# Designing an antibody against a helical face of PqqD

The antibody Fv described here covers a mostly helical surface of PqqD, where a nonpolar patch lies beside a stretch of aspartates and arginines. PqqD, from Pseudomonadota, is a peptide chaperone in pyrroloquinoline quinone biosynthesis. All structures and outcomes below are model predictions, not experimental results.

Target sequence: MKDKTRSRRRTVRLAAGHHLQRDPAGSGHLLISPTGSVQLNESAAAILALCDGTQTREEIVARIVRAKDDRLADDVRAFLDAARRRGWIVEG

Starting design: VH: QVQLVESGAEVKKPGSSVKVSCKASGGNFNKYPISWVRQAPGRGLEWMGRFYPLFNFANYAQNFPGRVTITADKSTSTVYMELRSLTSDDTAVYYCARGPSRSGMYVWGQGTMVTVSS VL: AIRMTQSPSTLSASVGDRVTITCRASQTIGNRLAWYQQKPGKAPKLLIYDASNLQSGVPSRFSGSGSGTEFTLTISSLQPDDFATYYCQQSYSVSDITFGQGTRLEIK

Residues are numbered sequentially along each chain, not by an antibody convention. Each variant is made from, and compared with, the best design so far, called the reference.

## CDR-H2 against the target helix

Problem: Does tyrosine in place of heavy-chain Phe57, in CDR-H2, damage binding?

Solution: It does; predicted binding suffers, and Phe57 stays. Its ring rests against target Ala78, Phe79 and Ala82. An added hydroxyl may suit these nonpolar neighbours poorly, but the variant cannot be placed reliably enough to tell.

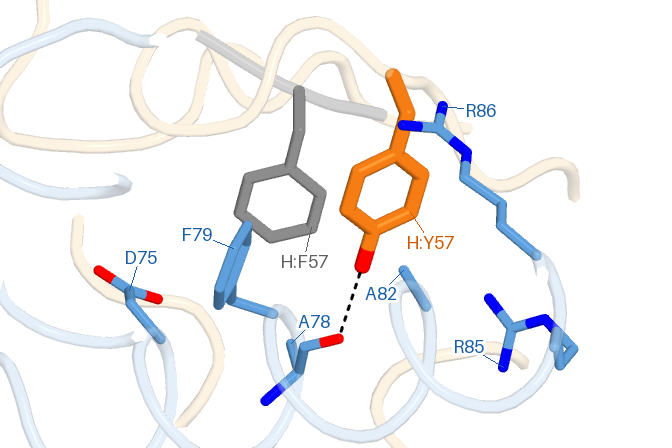
Tyrosine (orange) in place of heavy-chain Phe57 (gray), with target Ala78, Phe79 and Ala82 (blue). Only one of the repeated predictions is pictured each time, with dashes for its possible hydrogen bonds; only those that persist from model to model count as bonds in the text.

Problem: Where does a variant with leucine in place of heavy-chain Phe57 and alanine in place of light-chain Ser95, in CDR-L3, land relative to the reference?

Solution: Below it in the predictions, so neither replacement is kept. The pair removes an aromatic ring and the serine hydroxyl, a likely source of the hydrogen bond to target Asp81. The modelled binding position is uncertain, and either change could be responsible.

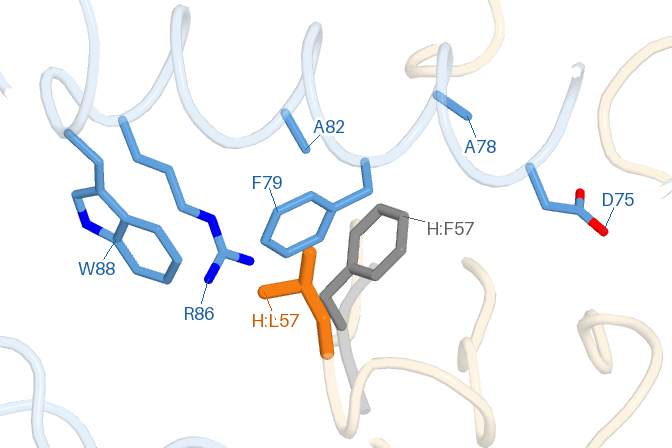
Leucine in place of heavy-chain Phe57, with target Ala78, Phe79 and Ala82.

## The loops facing the charged stretch

Problem: The claim is that tyrosine in place of heavy-chain Pro100, in CDR-H3, makes a better binder. Agree or disagree?

Solution: Agree; it is predicted to bind far better and becomes the reference. Proline meets only target Arg71, whereas tyrosine also reaches Asp75, suggesting that a broad ring covers this surface better. Light-chain Arg32 takes over the salt bridge to target Asp74 from heavy-chain Arg102, though it also nears the positive target Arg77.

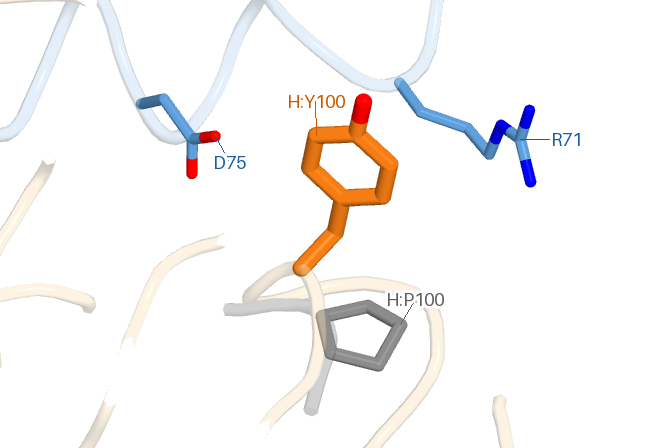
Tyrosine in place of heavy-chain Pro100, with target Arg71 and Asp75.

Problem: Is binding damaged by glycine in place of heavy-chain Tyr100 together with proline in place of light-chain Val94, in CDR-L3?

Solution: It is; computed binding weakens, and the reference stands. Glycine makes no lasting contact where tyrosine covers target Arg71 and Asp75. Proline still touches target Asp74 and Ala78 but loses Arg77. Reduced packing is a plausible cause, though the two effects cannot be separated here.

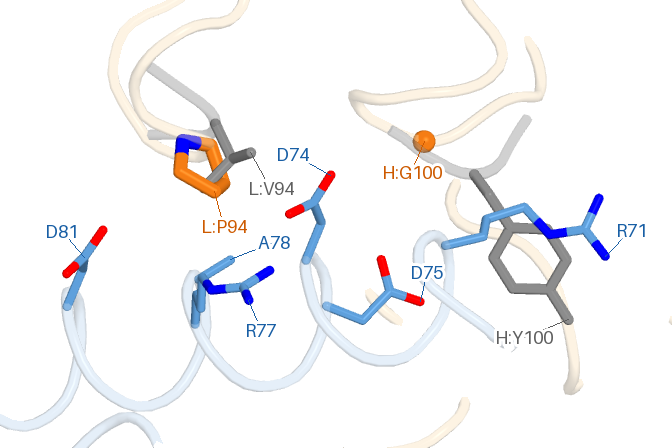
Glycine in place of heavy-chain Tyr100 and proline in place of light-chain Val94, with target Arg71, Asp74, Asp75 and Ala78.

Problem: Where does glycine in place of heavy-chain Ser101, in CDR-H3, leave the design?

Solution: Below the reference in predicted binding, so Ser101 stays. Serine only grazes target Asp74 and Asp75, and glycine loses even that, while heavy-chain Phe55 slips off target Leu72. Glycine may also make the loop too flexible.

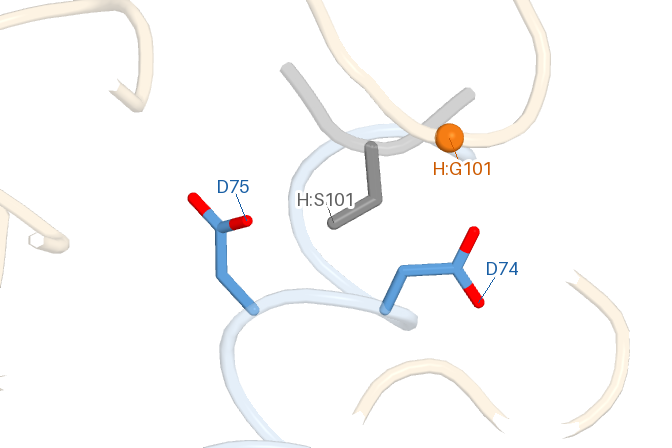
Glycine in place of heavy-chain Ser101, with target Asp74 and Asp75.

Problem: Arginine in place of heavy-chain Pro33, in CDR-H1, is claimed to improve binding. Agree or disagree?

Solution: Agree; modelled binding is better, and this variant becomes the reference. Proline hardly reaches target Asp75, while arginine forms a salt bridge with it and lies against target Arg71. The charge pairing apparently outweighs having two arginines close together. Heavy-chain Ser101 also gains a hydrogen bond to target Asp74, as light-chain Arg32 loses its salt bridge there.

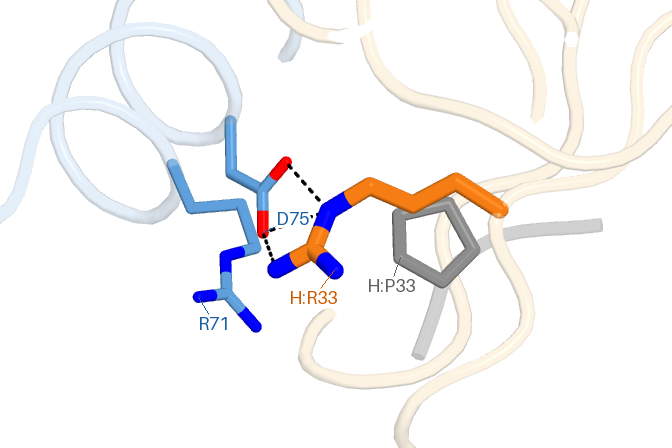
Arginine in place of heavy-chain Pro33, with target Arg71 and Asp75.

Problem: Do tryptophan in place of heavy-chain Tyr100 and tyrosine in place of light-chain Val94 together damage binding?

Solution: They don't; predicted binding improves, and both are carried forward. Tryptophan covers target Asp70, Arg71 and Asp74, as the outgoing tyrosine does by this stage. Light-chain Tyr94 keeps valine's contacts, extends to target Asp81 and hydrogen-bonds to target Asp74. The larger rings may fill the interface better, but neither can take the credit alone.

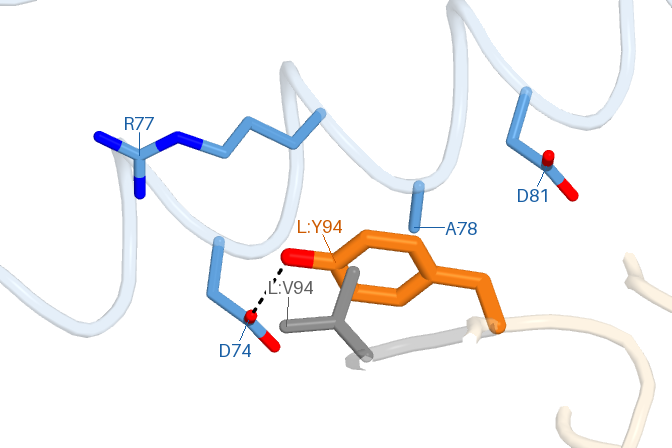
Tyrosine in place of light-chain Val94, with target Asp74, Arg77, Ala78 and Asp81.

## The CDR-H2 tip and CDR-H1

Problem: Where does a CDR-H2 variant with aspartate in place of heavy-chain Leu54 and leucine in place of heavy-chain Phe55 land?

Solution: Far below the reference in the predictions, and it is dropped. In the reference, Leu54 makes a backbone hydrogen bond to target Asn41, and Phe55 nestles among target Ile47, Leu72, Val76 and Phe79. The variant has no dependable modelled position. Both a new charge and a lost ring could be costly beside this nonpolar patch.

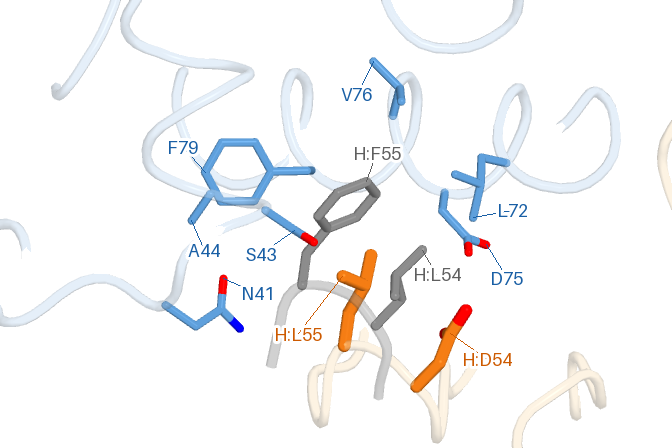
Aspartate and leucine in place of heavy-chain Leu54 and Phe55, with target Asn41, Leu72, Val76 and Phe79.

Problem: The claim is that aspartate in place of heavy-chain Asn30, in CDR-H1, makes a better binder. Agree or disagree?

Solution: Disagree; it is expected to bind worse, so Asn30 stays. Neither side chain touches the target consistently, so direct contacts do not explain the result. The effect may be indirect: heavy-chain Trp100 loses target Asp70 and Asp74, although heavy-chain Arg102 regains its salt bridge.

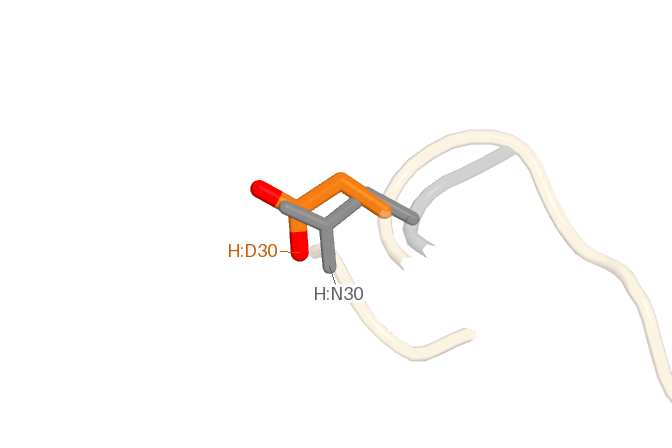
Aspartate in place of heavy-chain Asn30, with no target residue near enough to be drawn.

Problem: Is binding harmed by phenylalanine in place of heavy-chain Arg33 along with histidine in place of heavy-chain Arg102, in CDR-H3?

Solution: It is; predicted binding suffers greatly, and both arginines stay. Arg33 pairs with target Asp75, whereas Arg102 has no stable contact in the reference. Phenylalanine cannot supply that salt bridge, but with two replacements and no trustworthy structure, the cause remains open.

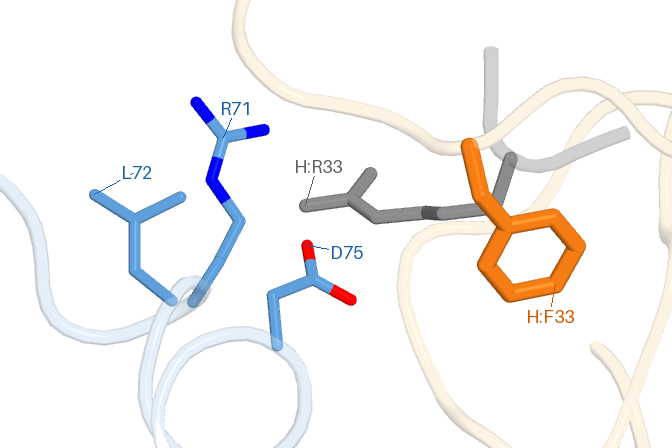
Phenylalanine in place of heavy-chain Arg33, with target Arg71, Leu72 and Asp75.

## Around the aromatic side chains

Problem: Where does proline in place of light-chain Tyr94 land relative to the reference?

Solution: On par in computed binding, so the reference keeps Tyr94. Proline touches only target Ala78, giving up the hydrogen bond to Asp74 and the packing against Asp74, Arg77 and Asp81. The contacts do not explain this tolerance.

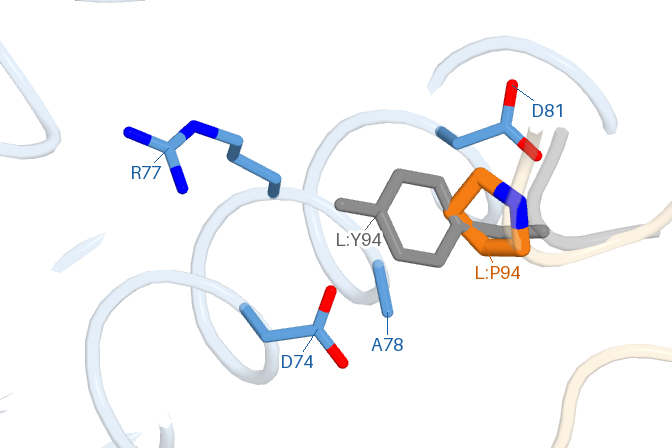
Proline in place of light-chain Tyr94, with target Asp74, Arg77, Ala78 and Asp81.

Problem: Isoleucine in place of heavy-chain Phe55 is claimed to improve binding. Agree or disagree?

Solution: Disagree; modelled binding is far worse, and Phe55 stays. Isoleucine retains target Ser43, Asp75 and Phe79 and takes over the backbone hydrogen bond to target Asn41, but it loses Ala44, Ile47, Leu72 and Val76. A short, branched side chain seems unable to fill the space that the ring occupies.

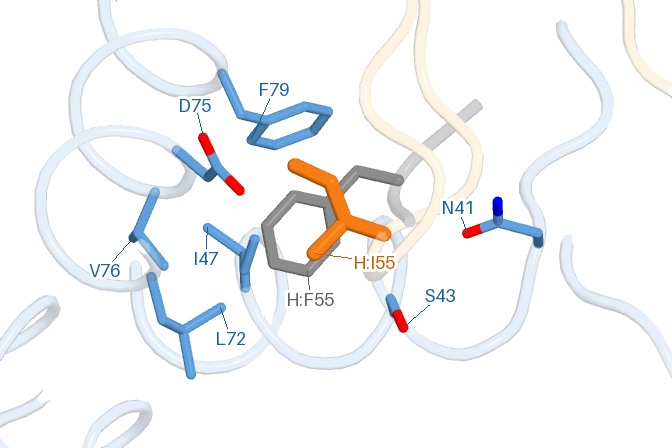
Isoleucine in place of heavy-chain Phe55, with target Ser43, Ile47, Leu72, Val76 and Phe79.

Problem: Does valine in place of heavy-chain Trp100 damage binding?

Solution: It does; predicted binding falls sharply, and Trp100 is retained. Tryptophan spans target Asp70, Arg71 and Asp74, while valine reaches only Arg71, which heavy-chain Arg33 no longer touches. Even charged side chains offer carbon surfaces for packing, and a wide ring probably uses them better.

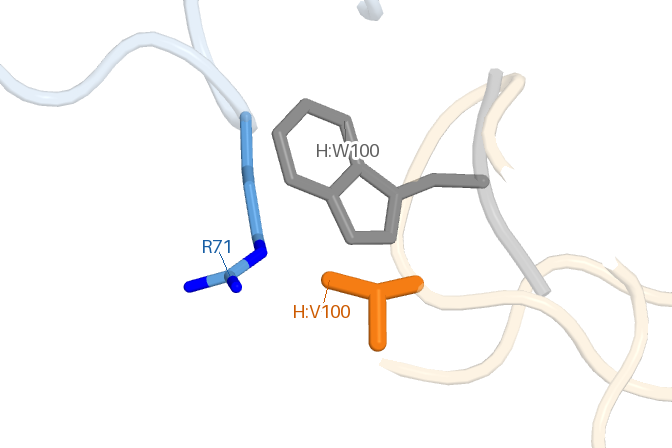
Valine in place of heavy-chain Trp100 beside target Arg71, with the old binder overlaid on the new pose.

Problem: Where does histidine in place of heavy-chain Leu54 leave the design?

Solution: Above the reference in predicted binding, so it is carried forward. Histidine preserves the backbone hydrogen bond to target Asn41 and adds contact with target Leu72, although heavy-chain Phe55 loses touch with target Phe79. The flat, partly polar ring may suit the edge of the nonpolar patch.

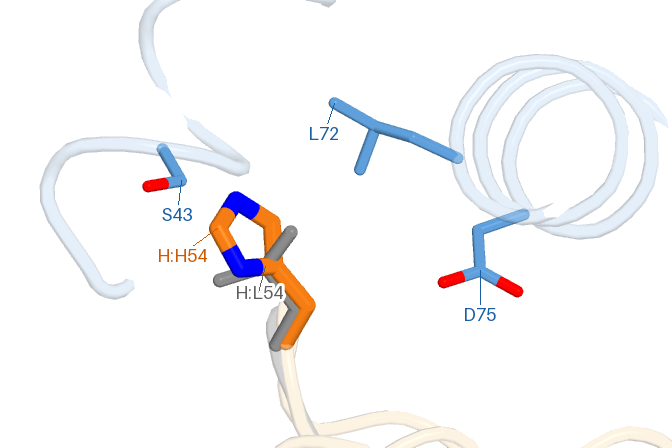
Histidine in place of heavy-chain Leu54, with target Ser43, Leu72 and Asp75.

Problem: The claim is that tryptophan in place of heavy-chain Phe55 makes a better binder. Agree or disagree?

Solution: Disagree; it is expected to bind far worse, and Phe55 stays. Tryptophan touches much the same target residues, trading Leu72 for Phe79. However, heavy-chain His54, Phe57 and Trp100 lose target Leu72, Ala78 and Asp70, respectively. Other contacts form, but the bulkier ring may push the loops into a poorer fit.

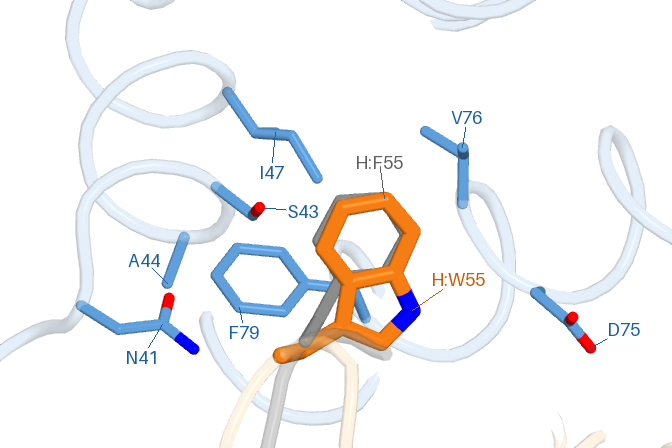
Tryptophan in place of heavy-chain Phe55, with target Ala44, Ile47, Val76 and Phe79.

Problem: Do leucine in place of heavy-chain His54 and glycine in place of heavy-chain Trp100 together damage binding?

Solution: They do; computed binding is far weaker, and the reference stands. Leucine gives up target Leu72, and glycine loses the packing against target Asp70, Arg71 and Asp74. Restoring leucine undoes the earlier gain, and the size of the drop suggests that glycine adds to it. A renewed salt bridge from heavy-chain Arg102 to target Asp74 does not compensate.

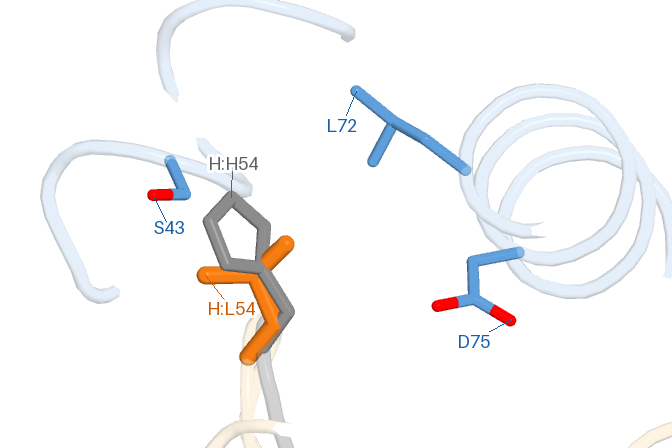
Leucine in place of heavy-chain His54, with target Ser43, Leu72 and Asp75.

## The whole interface

The best design has arginine in place of heavy-chain Pro33, histidine in place of heavy-chain Leu54, tryptophan in place of heavy-chain Pro100 and tyrosine in place of light-chain Val94. It is predicted to bind far better than the starting design, and its interface is modelled with confidence.

Final design: VH: QVQLVESGAEVKKPGSSVKVSCKASGGNFNKYRISWVRQAPGRGLEWMGRFYPHFNFANYAQNFPGRVTITADKSTSTVYMELRSLTSDDTAVYYCARGWSRSGMYVWGQGTMVTVSS VL: AIRMTQSPSTLSASVGDRVTITCRASQTIGNRLAWYQQKPGKAPKLLIYDASNLQSGVPSRFSGSGSGTEFTLTISSLQPDDFATYYCQQSYSYSDITFGQGTRLEIK

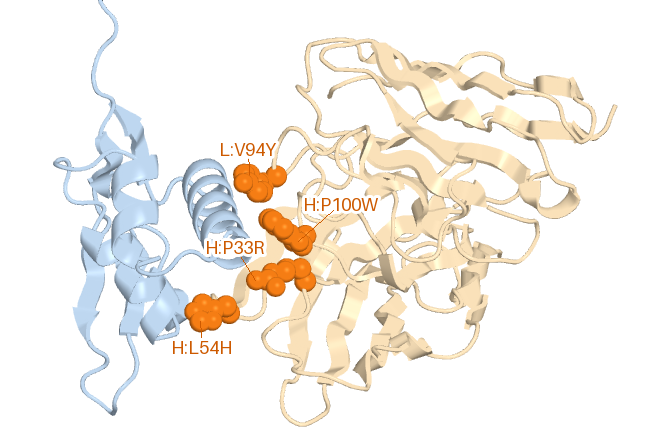
The final complex, with the target pale blue, the binder pale orange and side chains that differ from the start as orange spheres.

On the nonpolar patch, the predictions favor phenylalanine at heavy-chain positions 55 and 57. Shape appears decisive at 55, where both isoleucine and tryptophan fare far worse. At neighbouring position 54, they favor histidine, which adds packing while keeping the backbone hydrogen bond to target Asn41.

On the charged stretch, they favor a large aromatic at heavy-chain position 100 against target Arg71, arginine at heavy-chain position 33 paired with target Asp75, and serine over glycine at heavy-chain position 101. Light-chain position 94 is more forgiving, accepting tyrosine or proline about equally.

The predictions argue against small side chains at heavy-chain position 100, resizing heavy-chain Phe55, adding a hydroxyl to heavy-chain Phe57, and placing aspartate at heavy-chain position 30, even though that position makes no lasting contact with the target.